How can a nanobody grip a site made of both helix and strand? On this DUF1330 domain-containing protein from Bacteroidota, small alanines lie among charged residues on the helical side, while the strands offer hydrophobic side chains and polar backbone. A binder must cover the nonpolar parts without stranding charges or hydrogen-bonding groups.

The target sequence is MVTITQFVYVKPGKEEIFQQFESLVLPLIPQYNGKLLLRLRTGPEQLIEGDLEAPYEVHLVSFESEADLAAYMADQTREQNLYLKEESILKVMTVRQP

The starting nanobody is QVQLQESGGGLEQAGDSLRLSCAASGLTFSDYDMGWFRQAPGKEREFVAYINSDGSSAYYTNSVKGRFTISRDNAKNTVYLQMNSLKPEDTAVYYCARFKFSTTLTETNGDIYWGQGTQVTVSS

Predicted complex (target, then binder):
Amino acid sequence: MVTITQFVYVKPGKEEIFQQFESLVLPLIPQYNGKLLLRLRTGPEQLIEGDLEAPYEVHLVSFESEADLAAYMADQTREQNLYLKEESILKVMTVRQP
Amino acid sequence: QVQLQESGGGLEQAGDSLRLSCAASGLTFSDYDMGWFRQAPGKEREFVAYINSDGSSAYYTNSVKGRFTISRDNAKNTVYLQMNSLKPEDTAVYYCARFKFSTTLTETNGDIYWGQGTQVTVSS
Repeated sequence: MVTITQFVYVKPGKEEIFQQFESLVLPLIPQYNGKLLLRLRTGPEQLIEGDLEAPYEVHLVSFESEADLAAYMADQTREQNLYLKEESILKVMTVRQP
Repeated sequence: QVQLQESGGGLEQAGDSLRLSCAASGLTFSDYDMGWFRQAPGKEREFVAYINSDGSSAYYTNSVKGRFTISRDNAKNTVYLQMNSLKPEDTAVYYCARFKFSTTLTETNGDIYWGQGTQVTVSS
């Protein structure tokens, strides 16, 4: 089992495009033995302390294997819509659980 | 400039063996997990095999388990796919791919880096 946490930073004014991207790609996760365990909206008002800026969303996602996660990332529908990610997402900070 | 160059594809008969290689340059190869994917005509690209960065774990799609073996030589910056007992349904373009899933918090480039592909054709 592989579990990843993603801190997603969205370009100002591009939140609707980001939501469009998410609506197309998050439903694909179960096809690759994955689960979206948590999806939170956050912002600067939720940041109490720390060195990172507040993300727009936090995602916790699990897959049965690294190969399943890799296959999800390589999904052809997801690849065809990466232009929405590029227009809307500023950056993603990611960590895989040990 | 990252480059992935596959080699070793060709025309084989059913039951034959073939070894694919993927030479990597422009990166610290030992930092990356590697995979093989394939695409048959008219089909979506599908997962074949995956190996983590130090070679300690490997994963296979069910249709190739027991026949295909992924391996890597980090000193040569190369990943291999040994394909035994080839079947006509193994006919596809085979792509090498690079991944990173860090256990430390990292800005994700998010992107898969793909090789150019090598054709494998298996006749009955």

Residues are numbered sequentially along each chain, not by an antibody scheme. All structures and outcomes here come from computer prediction, with nothing measured in a lab. Every swap is in the binder, and each variant is compared with the running best, initially the starting nanobody.

What does p.Phe101Val+p.Thr103Ile do in CDR3? It underperforms badly in silico. Phe101 originally rests against the target's Glu66, Leu69, Ala70, Met73 and Arg96, while Thr103 only grazes the strand. The variant cannot be placed reliably. Valine may be too small to span helix and strand, though neither swap is tested alone.

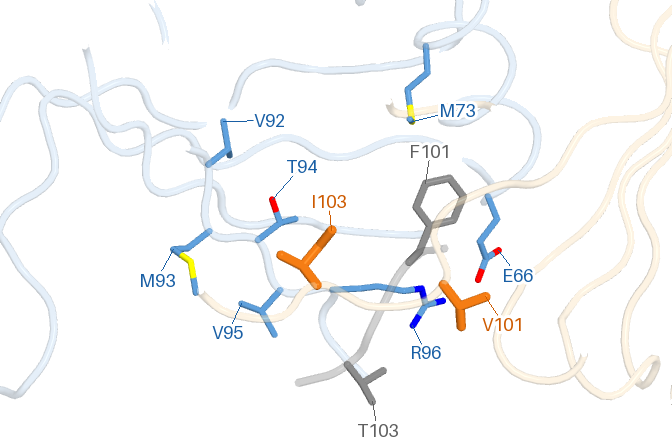
The p.Phe101Val+p.Thr103Ile variant is laid onto the earlier pose, with old side chains gray, new ones orange and target residues, including Glu66, Met73 and Arg96, blue. Only one of the repeated predictions is pictured each time, with dashes for its possible hydrogen bonds; the discussion ignores those that don't recur across predictions.

How does p.Tyr50Phe+p.Thr106His fare? In silico, it underperforms by a wide margin. In CDR2, Phe50 keeps tyrosine's contacts with the target's Glu66 and Ala70 but loses Ala67. In CDR3, His106 retains the backbone bond to target Thr94. However, binder Tyr59 and Thr108 lose hydrogen bonds to Glu66 and Thr94 respectively, and binder Asp33 approaches the like-charged Glu66, all plausible costs.

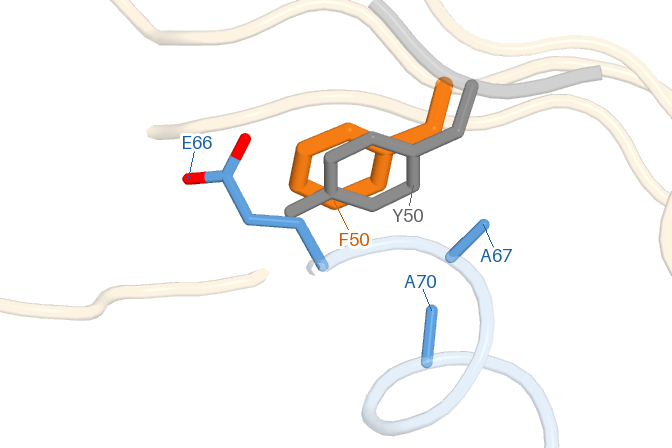
The p.Tyr50Phe swap is shown with target Glu66, Ala67 and Ala70.

What about p.Phe99Tyr+p.Ser102Asn, both in CDR3? This pair heavily underperforms in silico. Beforehand, Phe99 covers the target's Ala70 and Ser102 bonds backbone to backbone with its Arg96. No dependable pose emerges afterward. A hydroxyl may suit that nonpolar spot poorly, but asparagine could equally be responsible.

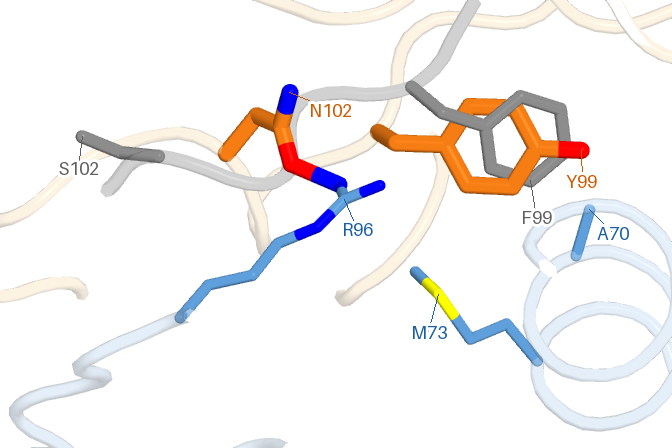
The p.Phe99Tyr+p.Ser102Asn swaps appear beside target Ala70, Met73 and Arg96.

What happens with the CDR3 charge reversal p.Glu107Arg? The variant greatly underperforms in silico. Glutamate lies against the target's Lys91 and Met93, whereas with arginine the docking becomes uncertain. Placing a positive charge beside lysine is a likely difficulty.

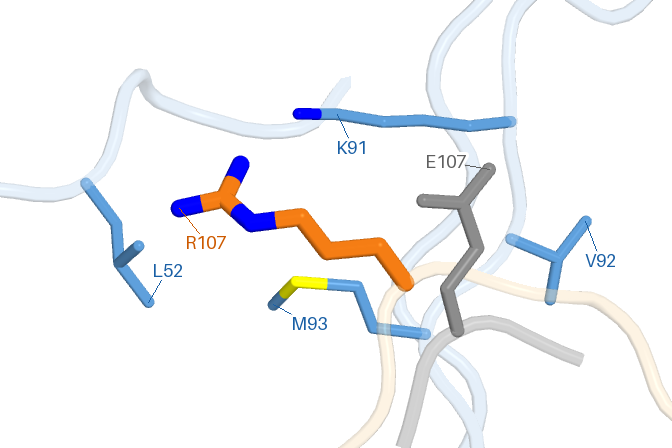
The p.Glu107Arg swap is drawn with target Leu52, Lys91, Val92 and Met93.

And p.Leu105Tyr, in the middle of CDR3? It also underperforms severely in silico. Leucine nestles among the target's Phe7, Met93, Thr94 and Val95; tyrosine merely brushes Thr94. Binder residues 102 and 106 lose their backbone bonds to the strand, while 107 gains one to target Val92. The larger ring apparently pushes the loop out of register.

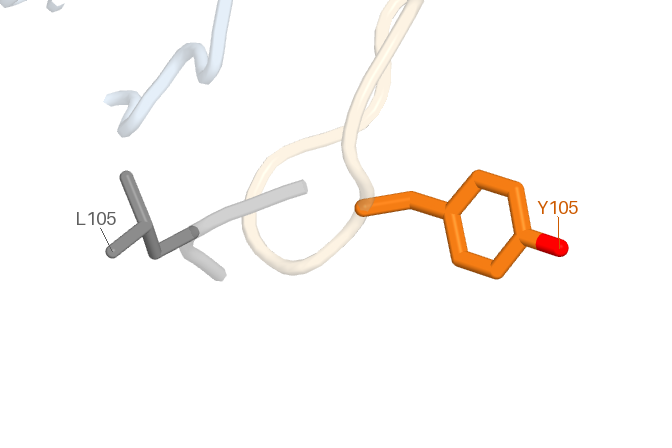
For p.Leu105Tyr, the old binder is laid onto the new pose, with no target residue near enough to draw.

What comes of p.Leu105Ile+p.Glu107Met? The combination underperforms sharply in silico. With no trustworthy pose, neither leucine's hydrophobic contacts nor glutamate's contact with target Lys91 can be confirmed for the replacements. Isoleucine branches closer to the backbone and methionine lacks charge, so either could matter.

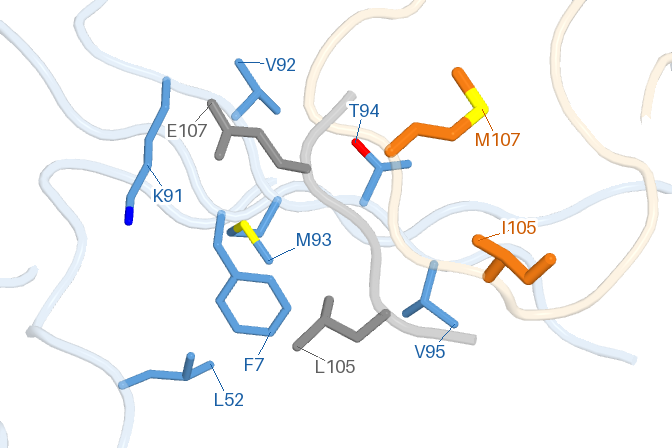
The p.Leu105Ile+p.Glu107Met variant is laid onto the earlier pose near target Phe7, Lys91, Met93 and Val95.

How does p.Leu105Asn compare? It falls far below the running best, underperforming in silico. The complex no longer settles into a credible arrangement. Asparagine is roughly leucine's size, but its polar amide probably suits the target's Phe7, Met93 and Val95 poorly.

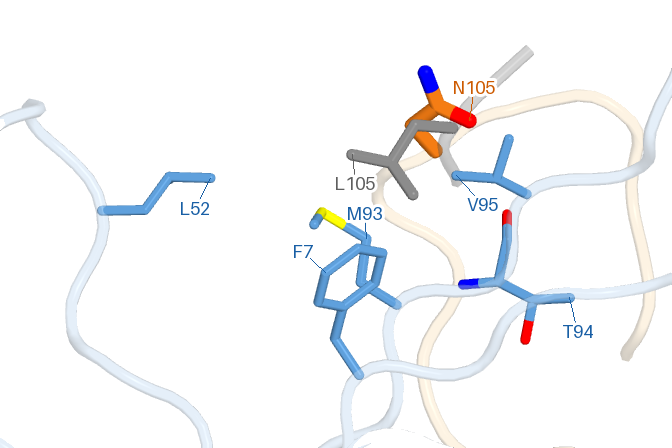
The p.Leu105Asn swap is shown with target Phe7, Met93, Thr94 and Val95.

What if that side chain is removed, with p.Leu105Gly? The result again underperforms drastically in silico, and its placement is unresolved. Glycine cannot cover the target's hydrophobic patch and may loosen the loop. Together, the variants at 105 suggest a need for both leucine's shape and its nonpolar character.

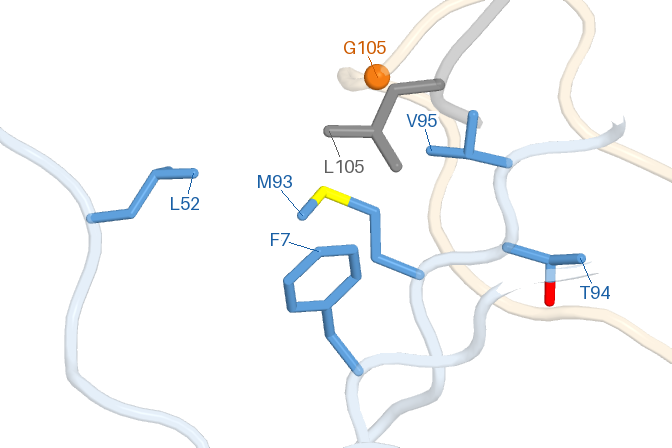
The p.Leu105Gly swap appears with target Phe7, Met93, Thr94 and Val95.

What is the effect of p.Glu107Asp? This variant underperforms in silico, and by a lot. Aspartate keeps the charge but only skims the target's Lys91, Val92 and Met93, where glutamate sat snugly against Lys91 and Met93. A new salt bridge from binder Asp33 to target Arg96 does not compensate. Reach seems to matter alongside charge.

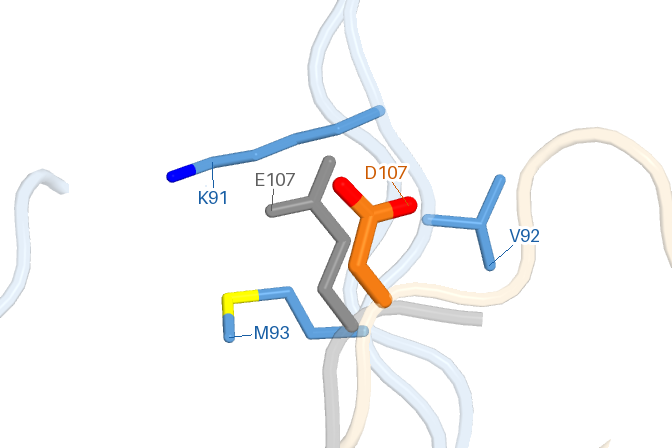
The p.Glu107Asp swap is drawn beside target Lys91, Val92 and Met93.

Where does p.Tyr50Trp+p.Thr103Tyr land? It underperforms steeply in silico. Tyr50 had lain across the target's Glu66, Ala67 and Ala70, with Thr103 loosely beside Val95, Arg96 and Pro98. Both replacements add bulk, so crowding is possible, but the pose is too uncertain to tell.

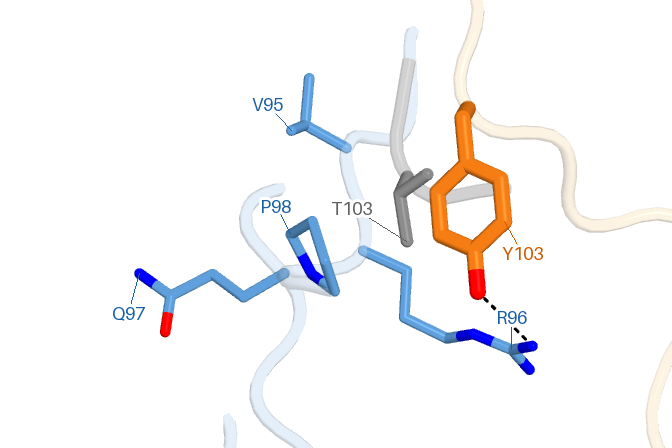
The p.Thr103Tyr swap is shown with target Val95, Arg96, Gln97 and Pro98.

How does CDR3 respond to p.Ser102His+p.Thr104Ile? In silico, the variant underperforms enormously. Ser102 had paired with the backbone of target Arg96, and Thr104 had only slight contact with Thr94 and Val95. No reliable complex is predicted. Histidine might disturb the pairing, though isoleucine's share is unknown.

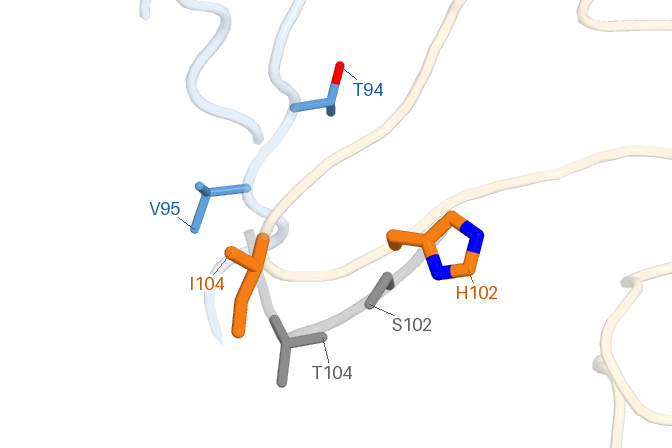
The p.Ser102His+p.Thr104Ile swaps appear near target Thr94 and Val95.

What follows from p.Ser102Asn+p.Thr106Pro? It underperforms in silico by a large amount, leaving the binder's position in doubt. The original residues pair with the backbone of target Arg96 and Thr94, respectively. Proline lacks the amide hydrogen used in strand pairing, a plausible problem, but Asn102 also appeared in an earlier losing variant.

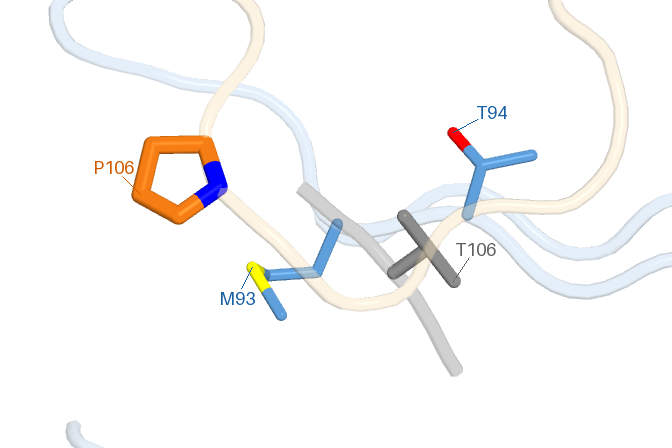
For p.Thr106Pro, the variant is laid onto the earlier pose beside target Met93 and Thr94.

What does p.Thr106Val bring? It outperforms the starting design in silico and becomes the running best. Valine replaces threonine's hydroxyl with a methyl and keeps the backbone bond to target Thr94. The contacts do not explain the gain, although valine's strong preference for strand conformations, which histidine and proline lack, may help.

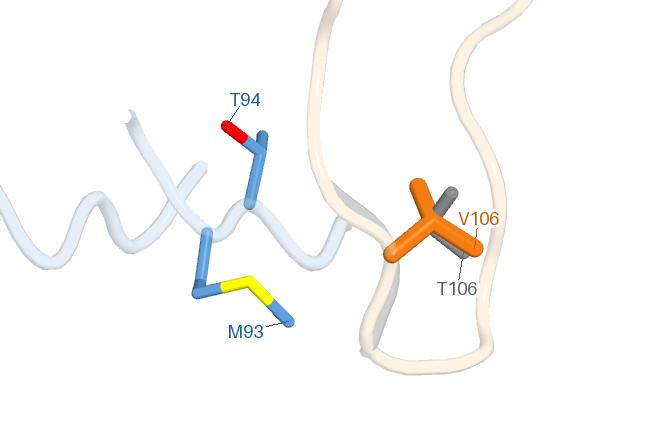
The p.Thr106Val swap is drawn with target Met93 and Thr94.

How does p.Asn52Leu+p.Thr108Gly+p.Ile112Pro perform? The trio outperforms the running best in silico, and all its swaps carry forward. In CDR2, Leu52 meets target Glu66, where asparagine made no lasting contact. In CDR3, Gly108 keeps the backbone bond to target Val92 and bonds to Thr94 through its own backbone, while Pro112 covers Met73 and Ala74 as isoleucine did.

Binder Asn109 also engages target Gln6 and Val92, and Phe101 adds a backbone bond to Arg96, though some helix contacts go, including binder Trp114's bond to Glu79. The loop may fit the strands more closely, but no single swap can be credited.

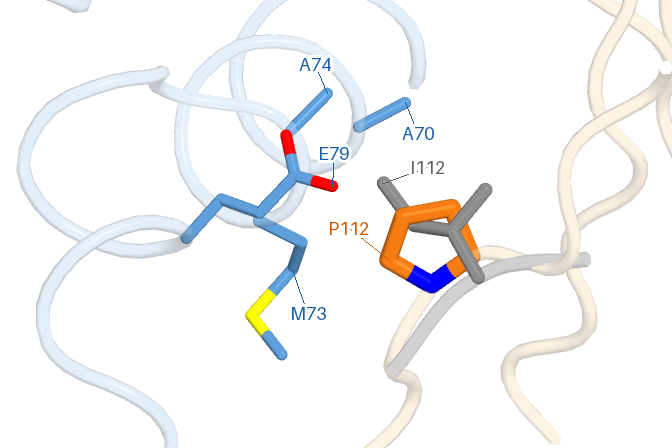
The p.Ile112Pro swap is shown with target Ala70, Met73, Ala74 and Glu79.

What about p.Thr103Asn+p.Thr104Glu? In silico this pair outperforms the running best and replaces it. Position 103 trades contact with target Pro98 for a light touch on Val95 and Arg96, and 104 still just grazes Thr94 and Val95. Elsewhere, binder Asp33 forms a salt bridge with Arg96, Phe101 shifts from Ala70 to Ile4, and Gln39 loses its bond to Gln76. Polar residues may suit these lightly engaged positions, with any benefit probably indirect.

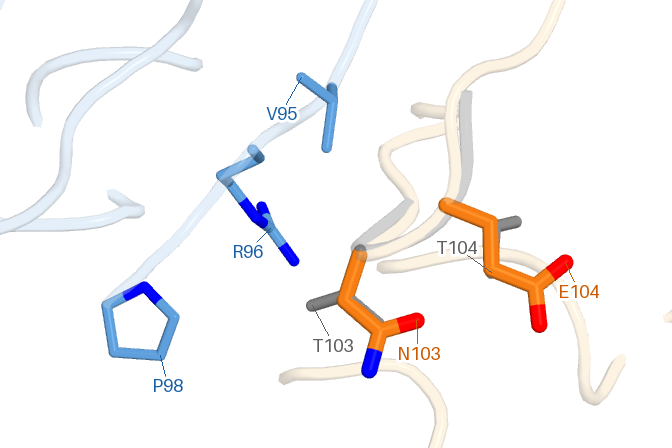
The p.Thr103Asn+p.Thr104Glu swaps appear with target Val95, Arg96 and Pro98.

What does p.Phe99Trp+p.Asn109Pro do in CDR3? It strongly underperforms in silico, so the running best stands. Trp99 still covers target Ala70, but Pro109 gives up asparagine's backbone bond to Gln6 and contact with Val92, only brushing Lys85. Those losses are a likely cause, though tryptophan's bulk may contribute.

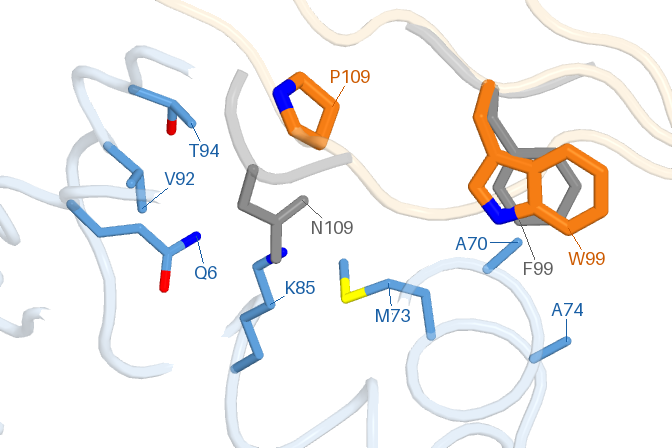
The p.Phe99Trp+p.Asn109Pro swaps are drawn with target Gln6, Ala70, Lys85 and Val92.

The overall best combines p.Asn52Leu+p.Thr103Asn+p.Thr104Glu+p.Thr106Val+p.Thr108Gly+p.Ile112Pro. It far outperforms the start in silico, with a confidently predicted interface.

Its sequence is QVQLQESGGGLEQAGDSLRLSCAASGLTFSDYDMGWFRQAPGKEREFVAYILSDGSSAYYTNSVKGRFTISRDNAKNTVYLQMNSLKPEDTAVYYCARFKFSNELVEGNGDPYWGQGTQVTVSS

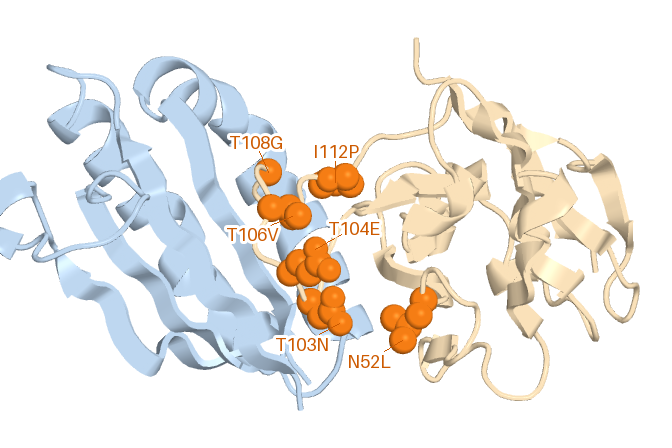
The whole final complex shows the target in pale blue, the binder in pale orange and side chains changed from the start as orange spheres.

What, then, does this target want? The predictions favor a CDR3 that runs along its strand, with binder positions 102, 106 and 108 pairing with the backbone of target Arg96, Thr94 and Val92. They favor leucine at 105 against target Phe7, Met93 and Val95, glutamate at 107 beside Lys91, and valine at 106. The best design also keeps Ser102, Phe101 and Asn109, with polar residues at 103 and 104.

On the helical side, the favored model places binder Phe47, Tyr50, Leu52, Tyr59 and Phe99 over target Glu66, Ala67 and Ala70, with Pro112 and Trp114 at Ala74. Salt bridges link binder Asp33 to Arg96, Arg45 to Glu79, and Asp111 to Arg78 and Lys85.

The predictions disfavor larger, smaller or polar residues at 105, and shortening or reversing the charged side chain at 107. More tentatively, since these swaps came only in pairs, they argue against proline at 106 or 109, larger residues at 102, and altering the aromatics at 50, 99 and 101.